Engineer: The target is an endo-1,4-beta-xylanase from Actinomycetes: AVATGKLSDSQYVGILNREFNSVVAENEMKWDATEPQQGRFSYTGGDRLVSHARATGMSVRGHALLWHAQQPGWAQSLSGSALRNAAINHVTQVATHFRGQIHSWDVVNEAFADGGSGGRRDSNLQRTGNDWIEAAFRAARAADPGAKLC

The starting binder is an antibody Fv: VH: QVQLVQSGAEVKKPGASVKVSCKASGYTFTDYKISWVRQAPGQGIEWMGWILPEYGFTNYAQKVQGRVTMTTDRSTSTAYMDLRSLRSDDTAVYYCARAWDYEDRTEPDLDGLDVWGQGTTVTVSS VL: DVVMTQSPLSLPVTLGQPASISCRSSQSIEDIRGVIYLNWFQQRPGQSPRRLIYKVSNRDSGVPDRFSGSGSGTDFTLKISRVEAEDVGFYYCMQFLRVPYTFGGGTKVEIK

The predicted pose of the binder on its target:
């Protein structure tokens, strides 16, 4: 993971460029960082990472589009169709913004509970219904057909 | 045979809304994005946004953000573009165009507007 | 926004002679896999646009082989090897890597 604020530190960048052929943002491509208010998107950190990766020949892993643990406060207060629509819009808009620049997207993170059954994690996203994961993957595919989806 | 057939011409006053329809046939409607574009008289072509019918995913051009709503009716294979708060500079021919072949996952999106509707003239005048 | 600049804006040609239309993007429209998101469209008088060329150089089905596309980086060209009367109209390039999708300003081809 890369903290994009450290991209101006020449020693840090020297080690990064020498030791790695791919990068992932520590936090700057997560839901709360990219959509801090509903419908308002911020890409400054992600754009810096992508620009650095392009300049140095590294690939970018996008992490993560939807995640129960790193939802912005406004999303945590939504439920039902409002939450589902906001989540899918988030996937669509962010993946569209980075279209053609992301090697792989982590579309959803930690959707399943730990343990033997592998059942769905109880989250506000899961409480919208059983198809939110599939809908998120289809939205990401529509937005960026060239990215691998994880 | 793939076809996109649009609704007829509209004359509107400033401040009104218009809803243009685009009926698709000859292919699986839910597999392709529908883009909406417009062409003012004597001018070039301006993209307005796209919708993917399966889940209603949309992306709108910033210039029309807040005034446009794109929807679909899967049961009739019809896409709609609703443009509100019309101004005289919204006078144009509006086109729908098909944008994506989802079934070809090994190729990048090659369907940059491969099939177009016949166009719908919208005139906004006082 | 990616600005697509076409030249010339007007292109009178003699029947049977070649025509060449340039399109330049203000930034790269190539993705990390090397795919260039550049299409060409023809709009005959009174008709809706028709796609001619996709992904820089690939002719659509039914497009005559006198049409060819080429280019790399930010500079792209549509060529008509021998202009016919049916080729009169406007030609547009379009990039569709970045939203909003953007078109060039168009080139009017006419017989002189």
């Amino acid at each position: 993971a890369v903290a994009t604020g450290k991209l101006s530190d020449s020693q840090y960048v020297g080690i990064l460029n020498r030791e790695f052929n791919s990068v992932v943002a520590e936090n700057e491509m997560k839901w709360d960082a990219t959509e801090p208010q509903q419908g308002r998107f911020s890409y400054t950190g992600g754009d810096r990472l992508v620009s650095h990766a392009r300049a140095t020949g590294m690939s970018v892993r996008g992490h993560a589009l939807l995640w129960h643990a790193q939802q912005p406060g406004w999303a945590q207060s939504l439920s039902g169709s409002a939450l589902r629509n906001a989540a899918i819009n988030h996937v669509t808009q962010v993946a569209t913004h980075f279209r053609g620049q992301i090697h792989s997207w982590d579309v959803v993170n930690e959707a399943f509970a730990d343990g033997g059954s592998g059942g769905r994690r109880d989250s506000n996203l899961q409480r919208t219904g059983n198809d939110w994961i599939e809908a998120a993957f289809r939205a990401a595919r529509a937005a960026d057909p060239g990215a691998k989806l994880c | 045979q793939v076809q996109l057939v649009q609704s007829g011409a509209e004359v509107k006053k400033p401040g009104a809304s218009v809803k243009v329809s685009c009926k698709a046939s000859g292919y699986t409607f839910t597999d392709y994005k529908i883009s909406w574009v417009r062409q003012a008289p004597g001018q070039g072509i301006e993209w307005m946004g796209w919708i993917l019918p399966e889940y209603g995913f949309t992306n709108y051009a910033q210039k029309v953000q807040g005034r446009v709503t794109m929807t679909t009716d899967r049961s009739t294979s019809t896409a709609y573009m609703d443009l509100r708060s019309l101004r005289s500079d919204d006078t144009a021919v509006y086109y729908c165009a098909r944008a994506w072949d989802y079934e070809d996952r090994t190729e990048p999106d090659l369907d940059g507007l491969d099939v177009w509707g016949q166009g719908t003239t919208v005139t906004v005048s006082s | 926004d990616v600005v697509m600049t076409q030249s010339p804006l007007s292109l009178p040609v003699t029947l049977g002679q070649p025509a060449s239309i340039s399109c330049r993007s203000s930034q790269s429209i190539e993705d990390i896999r090397g795919v260039i998101y550049l299409n060409w469209f023809q709009q005959r008088p009174g008709q809706s646009p028709r796609r001619l060329i996709y992904k820089v150089s690939n002719r659509d089905s039914g497009v005559p082989d006198r049409f060819s596309g080429s280019g790399s980086g930010t500079d792209f060209t549509l060529k008509i090897s021998r202009v016919e009367a049916e080729d009169v109209g406007f030609y547009y390039c379009m990039q569709f890597l970045r939203v909003p999708y953007t078109f060039g300003g168009g080139t009017k081809v006419e017989i002189k």

How does it sit, numbering each chain sequentially rather than by an antibody scheme?

Analyst: Heavy-chain CDR-H2 lies against the target helices bearing Thr92, Gln93, Ala135 and Arg138. The light-chain loops meet the target loop from Arg99 to His103 and reach Gly146. All structures and binding effects here are computed estimates that experiments would have to confirm.

Engineer: The first round is heavy-chain p.Asn59Asp, where the CDR-H2 asparagine hydrogen-bonds to target Gln93. Does it retain, exceed or fall short of the starting design's binding?

Analyst: It is predicted to fall far short, and no reliable pose emerges. A charge on so short a side chain may be costly to bury against this helix. The start remains the parent sequence, which changes only when a round improves on it.

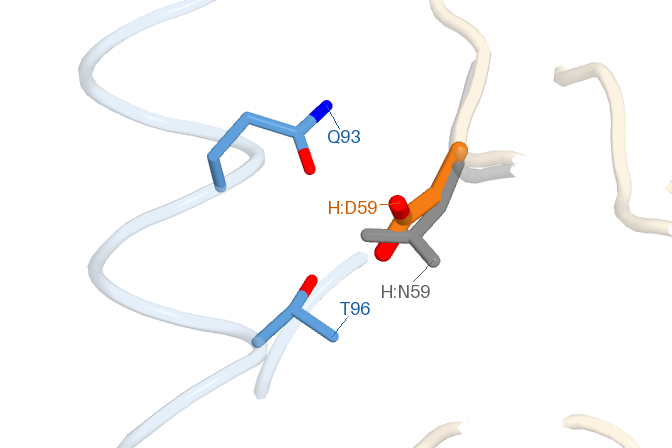
Heavy-chain p.Asn59Asp overlaid on the earlier pose, with the old side chain gray, the new one orange, and target Gln93 and Thr96 blue. Dashes in these pictures mark polar contacts in a single prediction; only those that persist from model to model count as bonds in the text.

Engineer: Light-chain Arg33 in CDR-L1 hydrogen-bonds to the backbone of target Gly146. Does p.Arg33Ser hurt binding?

Analyst: Yes, predicted binding suffers badly, and the binder cannot be placed with confidence. Serine is probably too short to reach that loop.

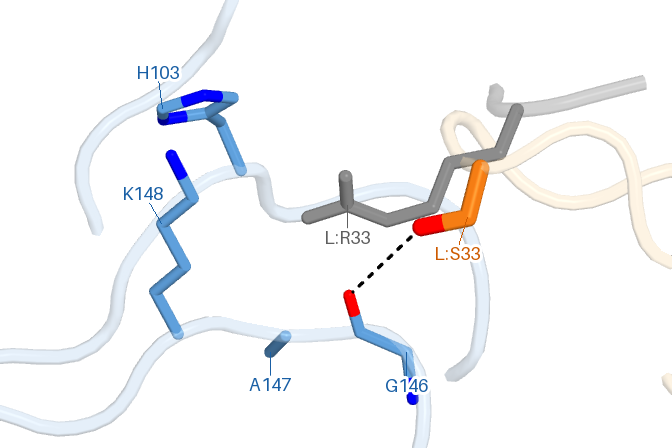
Light-chain p.Arg33Ser with target His103, Gly146, Ala147 and Lys148.

Engineer: What happens with heavy-chain p.Trp50Asn/p.Asp109Val plus light-chain p.Arg33Thr? Trp50 rests on target Thr92, Asp109 grazes target Pro145, and Arg33 has its bond to target Gly146.

Analyst: Binding probably deteriorates sharply, again without a dependable pose. Shortening Arg33 could suffice, given the serine result, though losing the broad tryptophan ring may also matter.

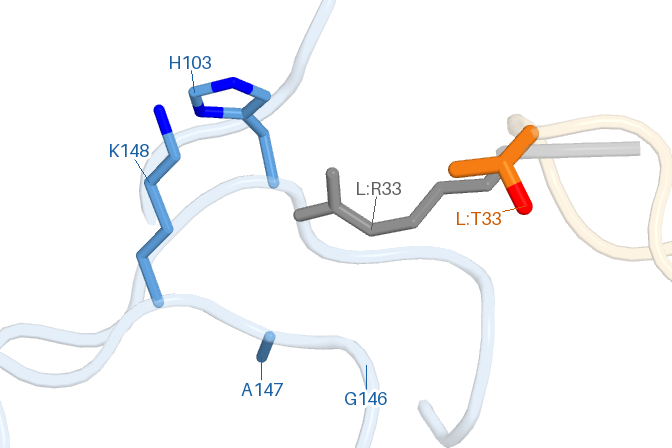
Light-chain p.Arg33Thr overlaid on the earlier pose, with target His103 and Gly146 to Lys148.

Engineer: Light-chain Asp31 lies against target Gly100. Does p.Asp31Thr favour or disfavour binding?

Analyst: It does neither in the predictions, so the parent sequence stands. Threonine keeps that contact, suggesting the charge is dispensable. New contacts elsewhere, including light-chain Tyr37 against target Arg99, bring no clear gain.

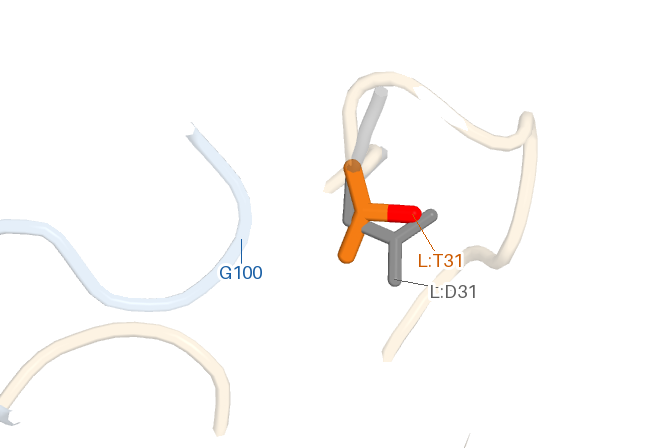
Light-chain p.Asp31Thr beside target Gly100.

Engineer: Heavy-chain Glu103 in CDR-H3 has no lasting target contact. Does p.Glu103Tyr match, beat or trail the parent sequence?

Analyst: It roughly matches it in predicted binding and is not kept. Tyrosine settles against target Pro145 and Gly146, but heavy-chain Asn59 loses its bond to target Gln93, so gains and losses may cancel.

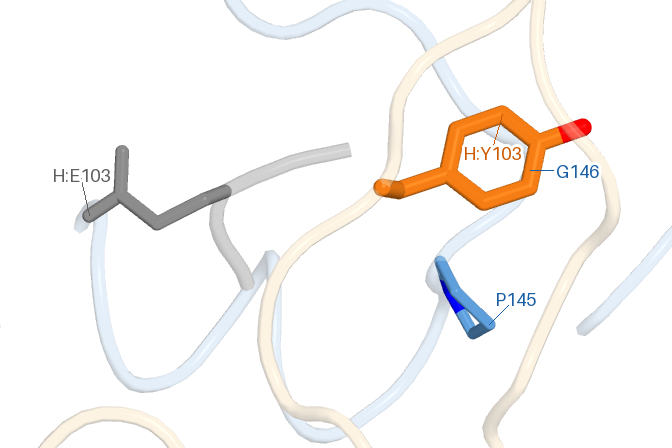
Heavy-chain p.Glu103Tyr with target Pro145 and Gly146, the old binder overlaid on the new pose.

Engineer: Heavy-chain Lys33 in CDR-H1 hydrogen-bonds to the backbone of target Ala142, but sits near the target's similarly charged Arg99. Does p.Lys33Phe hurt?

Analyst: No, computed binding is essentially unchanged, and the parent sequence stays. Phenylalanine only brushes target Thr92, and the binder shifts. Heavy-chain Glu54 loses its salt bridge to target Arg138, while heavy-chain Phe57 gains target Asn85 and Asn89, perhaps in compensation.

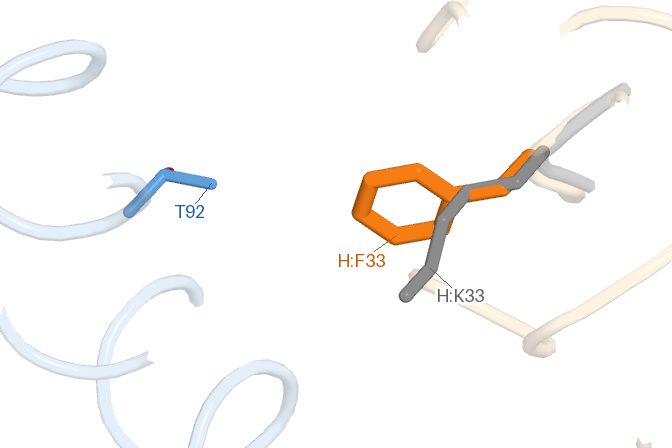
Heavy-chain p.Lys33Phe with target Thr92, the old binder overlaid on the new pose.

Engineer: What happens with heavy-chain p.Glu54Trp plus light-chain p.Leu97Tyr/p.Val99Leu? Glu54 pairs with target Arg138, while Leu97 and Val99 in CDR-L3 touch target Arg99 and Thr96, respectively.

Analyst: Binding is expected to deteriorate greatly, and no convincing pose is found. Removing a salt bridge while enlarging these side chains could cost attraction and crowd the interface, but no single swap can be blamed.

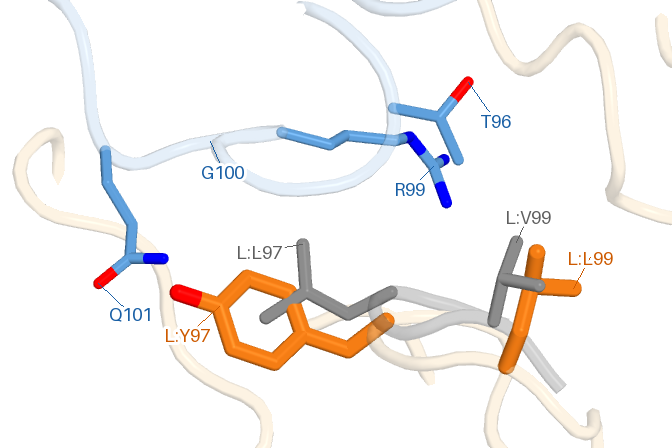
Light-chain p.Leu97Tyr/p.Val99Leu with target Thr96, Arg99, Gly100 and Gln101.

Engineer: Comment on heavy-chain p.Tyr55Phe/p.Phe57Tyr plus light-chain p.Arg98Gln. Both rings cover target Ala135 and Arg138, with Phe57 also reaching Ile88 and Ala139. Arg98 hydrogen-bonds to the target's Gln101 and Arg99 backbone, near its Arg54.

Analyst: The combination strongly disfavours modelled binding. Tyr57 keeps its packing and adds a bond to the target's Ala135 backbone, but Phe55 retains only target Arg138, and Gln98 makes no stable contact. Losing the arginine's hydrogen bonds is a plausible cause, though not an isolated one.

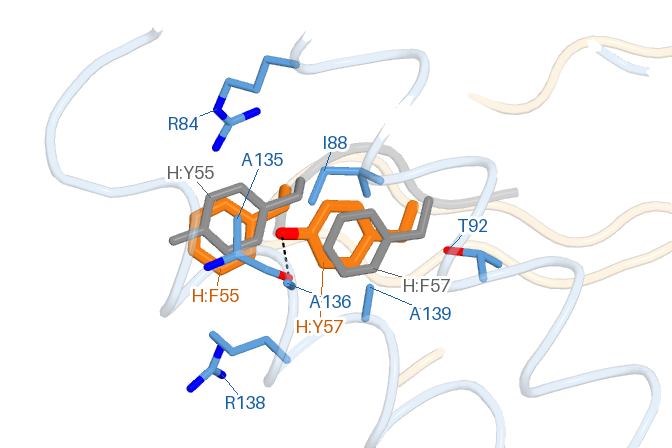
Heavy-chain p.Tyr55Phe/p.Phe57Tyr with target Ile88, Ala135, Arg138 and Ala139.

Engineer: Take heavy-chain p.Glu54Val/p.Asn59Glu plus light-chain p.Tyr101Val. The old residues make polar contacts with target Arg138, Gln93 and Arg99, respectively. How does this measure up to the parent sequence?

Analyst: Its predicted binding falls short. Glu59 still bonds to target Gln93 and also meets Thr96, but Val54 hardly reaches target Arg138, and Val101 loses steady contact. The missing interactions with the target arginines may explain the drop.

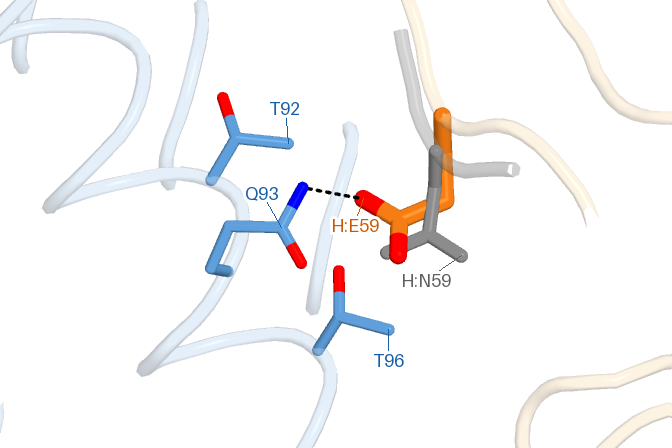
Heavy-chain p.Asn59Glu with target Thr92, Gln93 and Thr96.

Engineer: Does heavy-chain p.Asn59Tyr hurt binding, given the asparagine's hydrogen bond to target Gln93?

Analyst: No, it is predicted to help, and this becomes the parent sequence. Tyrosine spreads across target Thr92, Gln93 and Thr96, and heavy-chain Glu103 picks up target Arg141. Covering adjacent helical turns with a neutral ring seems worth more than the hydrogen bond, without the burial cost suspected for aspartate.

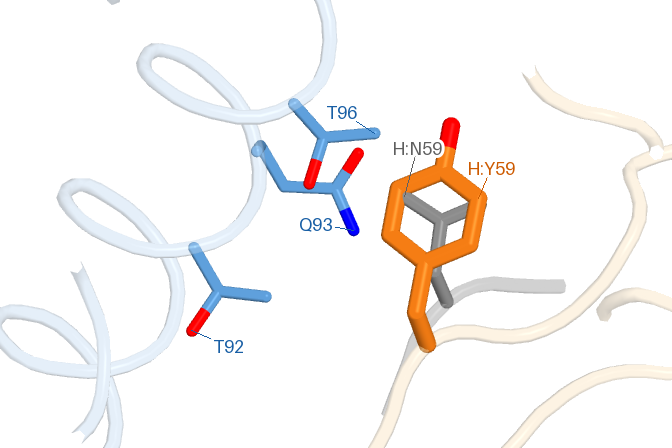
Heavy-chain p.Asn59Tyr with target Thr92, Gln93 and Thr96.

Engineer: What happens with heavy-chain p.Lys33Arg/p.Tyr59Asn/p.Asp111Tyr? Lys33 bonds to target Ala142, Tyr59 has that helix packing, and Asp111 has no consistent target partner.

Analyst: Binding probably deteriorates severely, and the pose moves. Arg33 loses the bond yet stays near target Arg99, Asn59 regains its bond to target Gln93, and Tyr111 finds no steady partner. Giving up Tyr59 likely contributes, and charge repulsion may too.

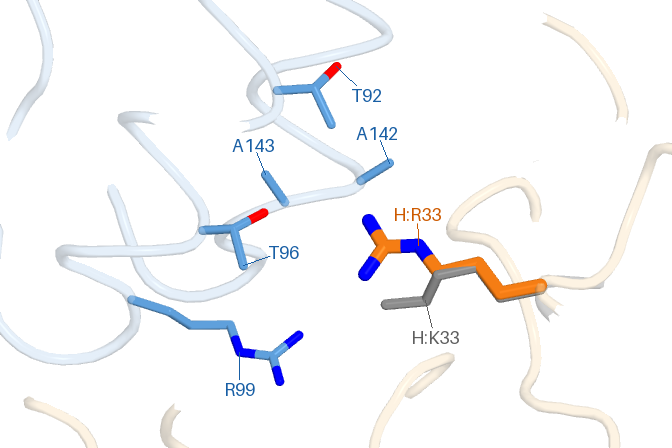
Heavy-chain p.Lys33Arg with target Thr96, Arg99 and Ala142, the old binder overlaid on the new pose.

Engineer: Light-chain Phe96 hydrogen-bonds through its backbone to target Arg99. Is p.Phe96Gln favourable or unfavourable?

Analyst: Neither, as modelled, so phenylalanine stays. Glutamine makes the same bond, as one might expect when the contact belongs to the backbone.

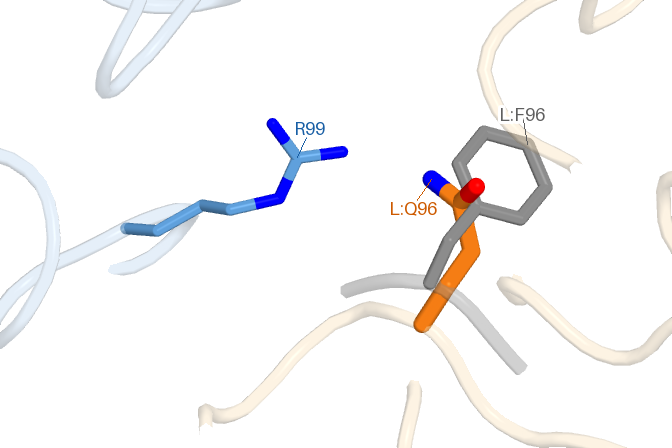
Light-chain p.Phe96Gln beside target Arg99.

Engineer: Heavy-chain p.Lys33Tyr replaces the lysine that bonds to target Ala142 near Arg99. Does it retain, exceed or fall short of the parent sequence's binding?

Analyst: It falls far short in the prediction. Tyrosine keeps the bond, leans on target Ala142 and removes the like-charge pairing, although heavy-chain Glu103 loses target Arg141. These contacts do not explain so large a drop, especially as phenylalanine is tolerated in the earlier parent sequence.

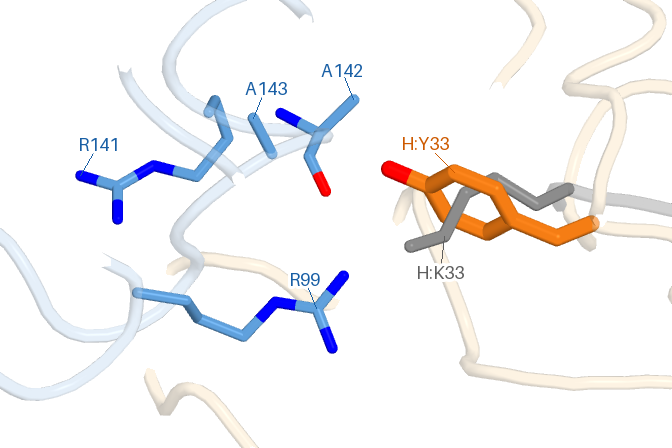
Heavy-chain p.Lys33Tyr with target Arg99, Arg141, Ala142 and Ala143.

Engineer: Heavy-chain Phe57 contacts target Ile88, Ala135, Arg138 and Ala139. Does p.Phe57Ile hurt?

Analyst: No, it improves computed binding and joins the parent sequence. Isoleucine touches only target Arg138 and Ala139, while heavy-chain Tyr55 gains target Asp131. A smaller hydrophobic side chain may let the loop settle better against the helix.

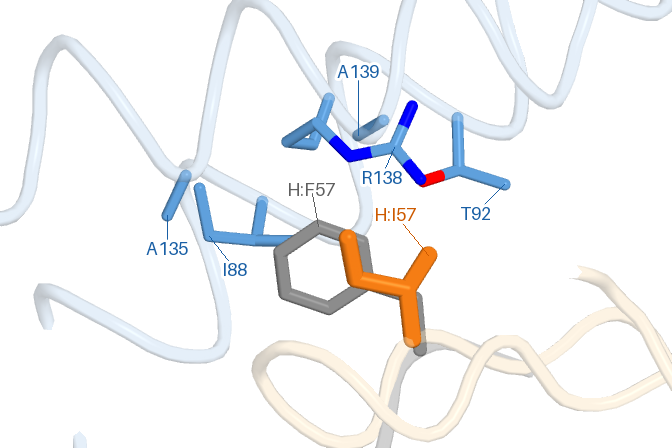
Heavy-chain p.Phe57Ile with target Ile88, Ala135, Arg138 and Ala139.

Engineer: What happens with heavy-chain p.Thr58Tyr/p.Asp114Ala plus light-chain p.Glu30Val? Thr58 skims target Thr92, Asp114 has no persistent contact, and Glu30 just reaches target Arg54.

Analyst: Predicted binding improves, and all three swaps carry forward. Tyr58 and Val30 remain marginal contacts and Ala114 still has no partner, so the contacts neither explain the gain nor single out a swap.

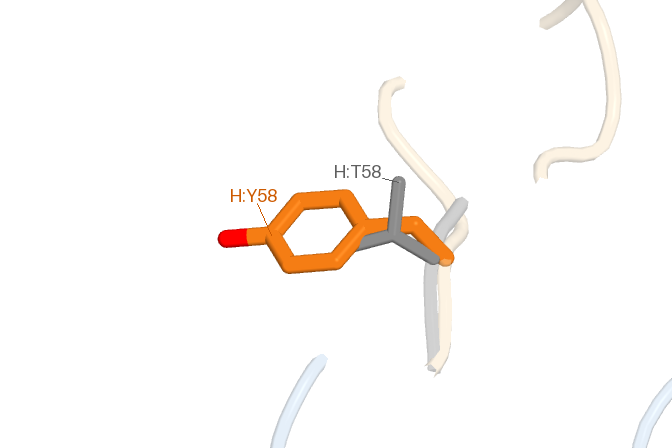
Heavy-chain p.Thr58Tyr, with no target residue close enough to be drawn.

Engineer: Which design is best overall?

Analyst: The one carrying heavy-chain p.Phe57Ile/p.Thr58Tyr/p.Asn59Tyr/p.Asp114Ala and light-chain p.Glu30Val. It has a confidently modelled interface and is predicted to bind far better than the start: VH: QVQLVQSGAEVKKPGASVKVSCKASGYTFTDYKISWVRQAPGQGIEWMGWILPEYGIYYYAQKVQGRVTMTTDRSTSTAYMDLRSLRSDDTAVYYCARAWDYEDRTEPDLDGLAVWGQGTTVTVSS VL: DVVMTQSPLSLPVTLGQPASISCRSSQSIVDIRGVIYLNWFQQRPGQSPRRLIYKVSNRDSGVPDRFSGSGSGTDFTLKISRVEAEDVGFYYCMQFLRVPYTFGGGTKVEIK

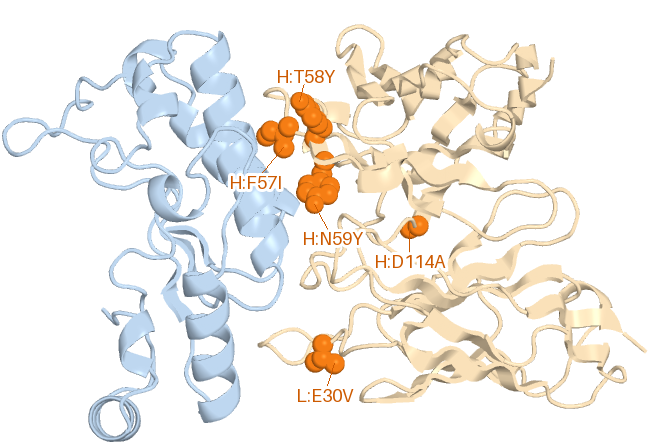
The whole final complex, target pale blue and binder pale orange, with side chains that differ from the start as orange spheres.

Engineer: What does this target want from a binder?

Analyst: The predictions favour aromatic and hydrophobic cover on its helices. The clearest gains are heavy-chain Tyr59 across target Thr92, Gln93 and Thr96, and a compact heavy-chain Ile57 against target Arg138 and Ala139. Around them, heavy-chain Trp50 and Tyr55 supply more packing, and heavy-chain Lys33 bonds to the target's Ala142 backbone. The target's Arg138 and Arg99 end up with acidic partners, heavy-chain Glu54 and Asp111.

Along the target loops, the predictions favour backbone hydrogen bonds from light-chain Ile32, Phe96 and Leu97, and long side chains: light-chain Arg33 reaching target Gly146 and, less certainly, light-chain Arg98 lying on target Gln101.

They argue against aspartate at heavy-chain 59, tyrosine at heavy-chain 33 and a short residue at light-chain 33. Replacing heavy-chain Trp50 or Glu54, or enlarging light-chain Leu97 and Val99, also looks risky, though that evidence comes only from combined swaps.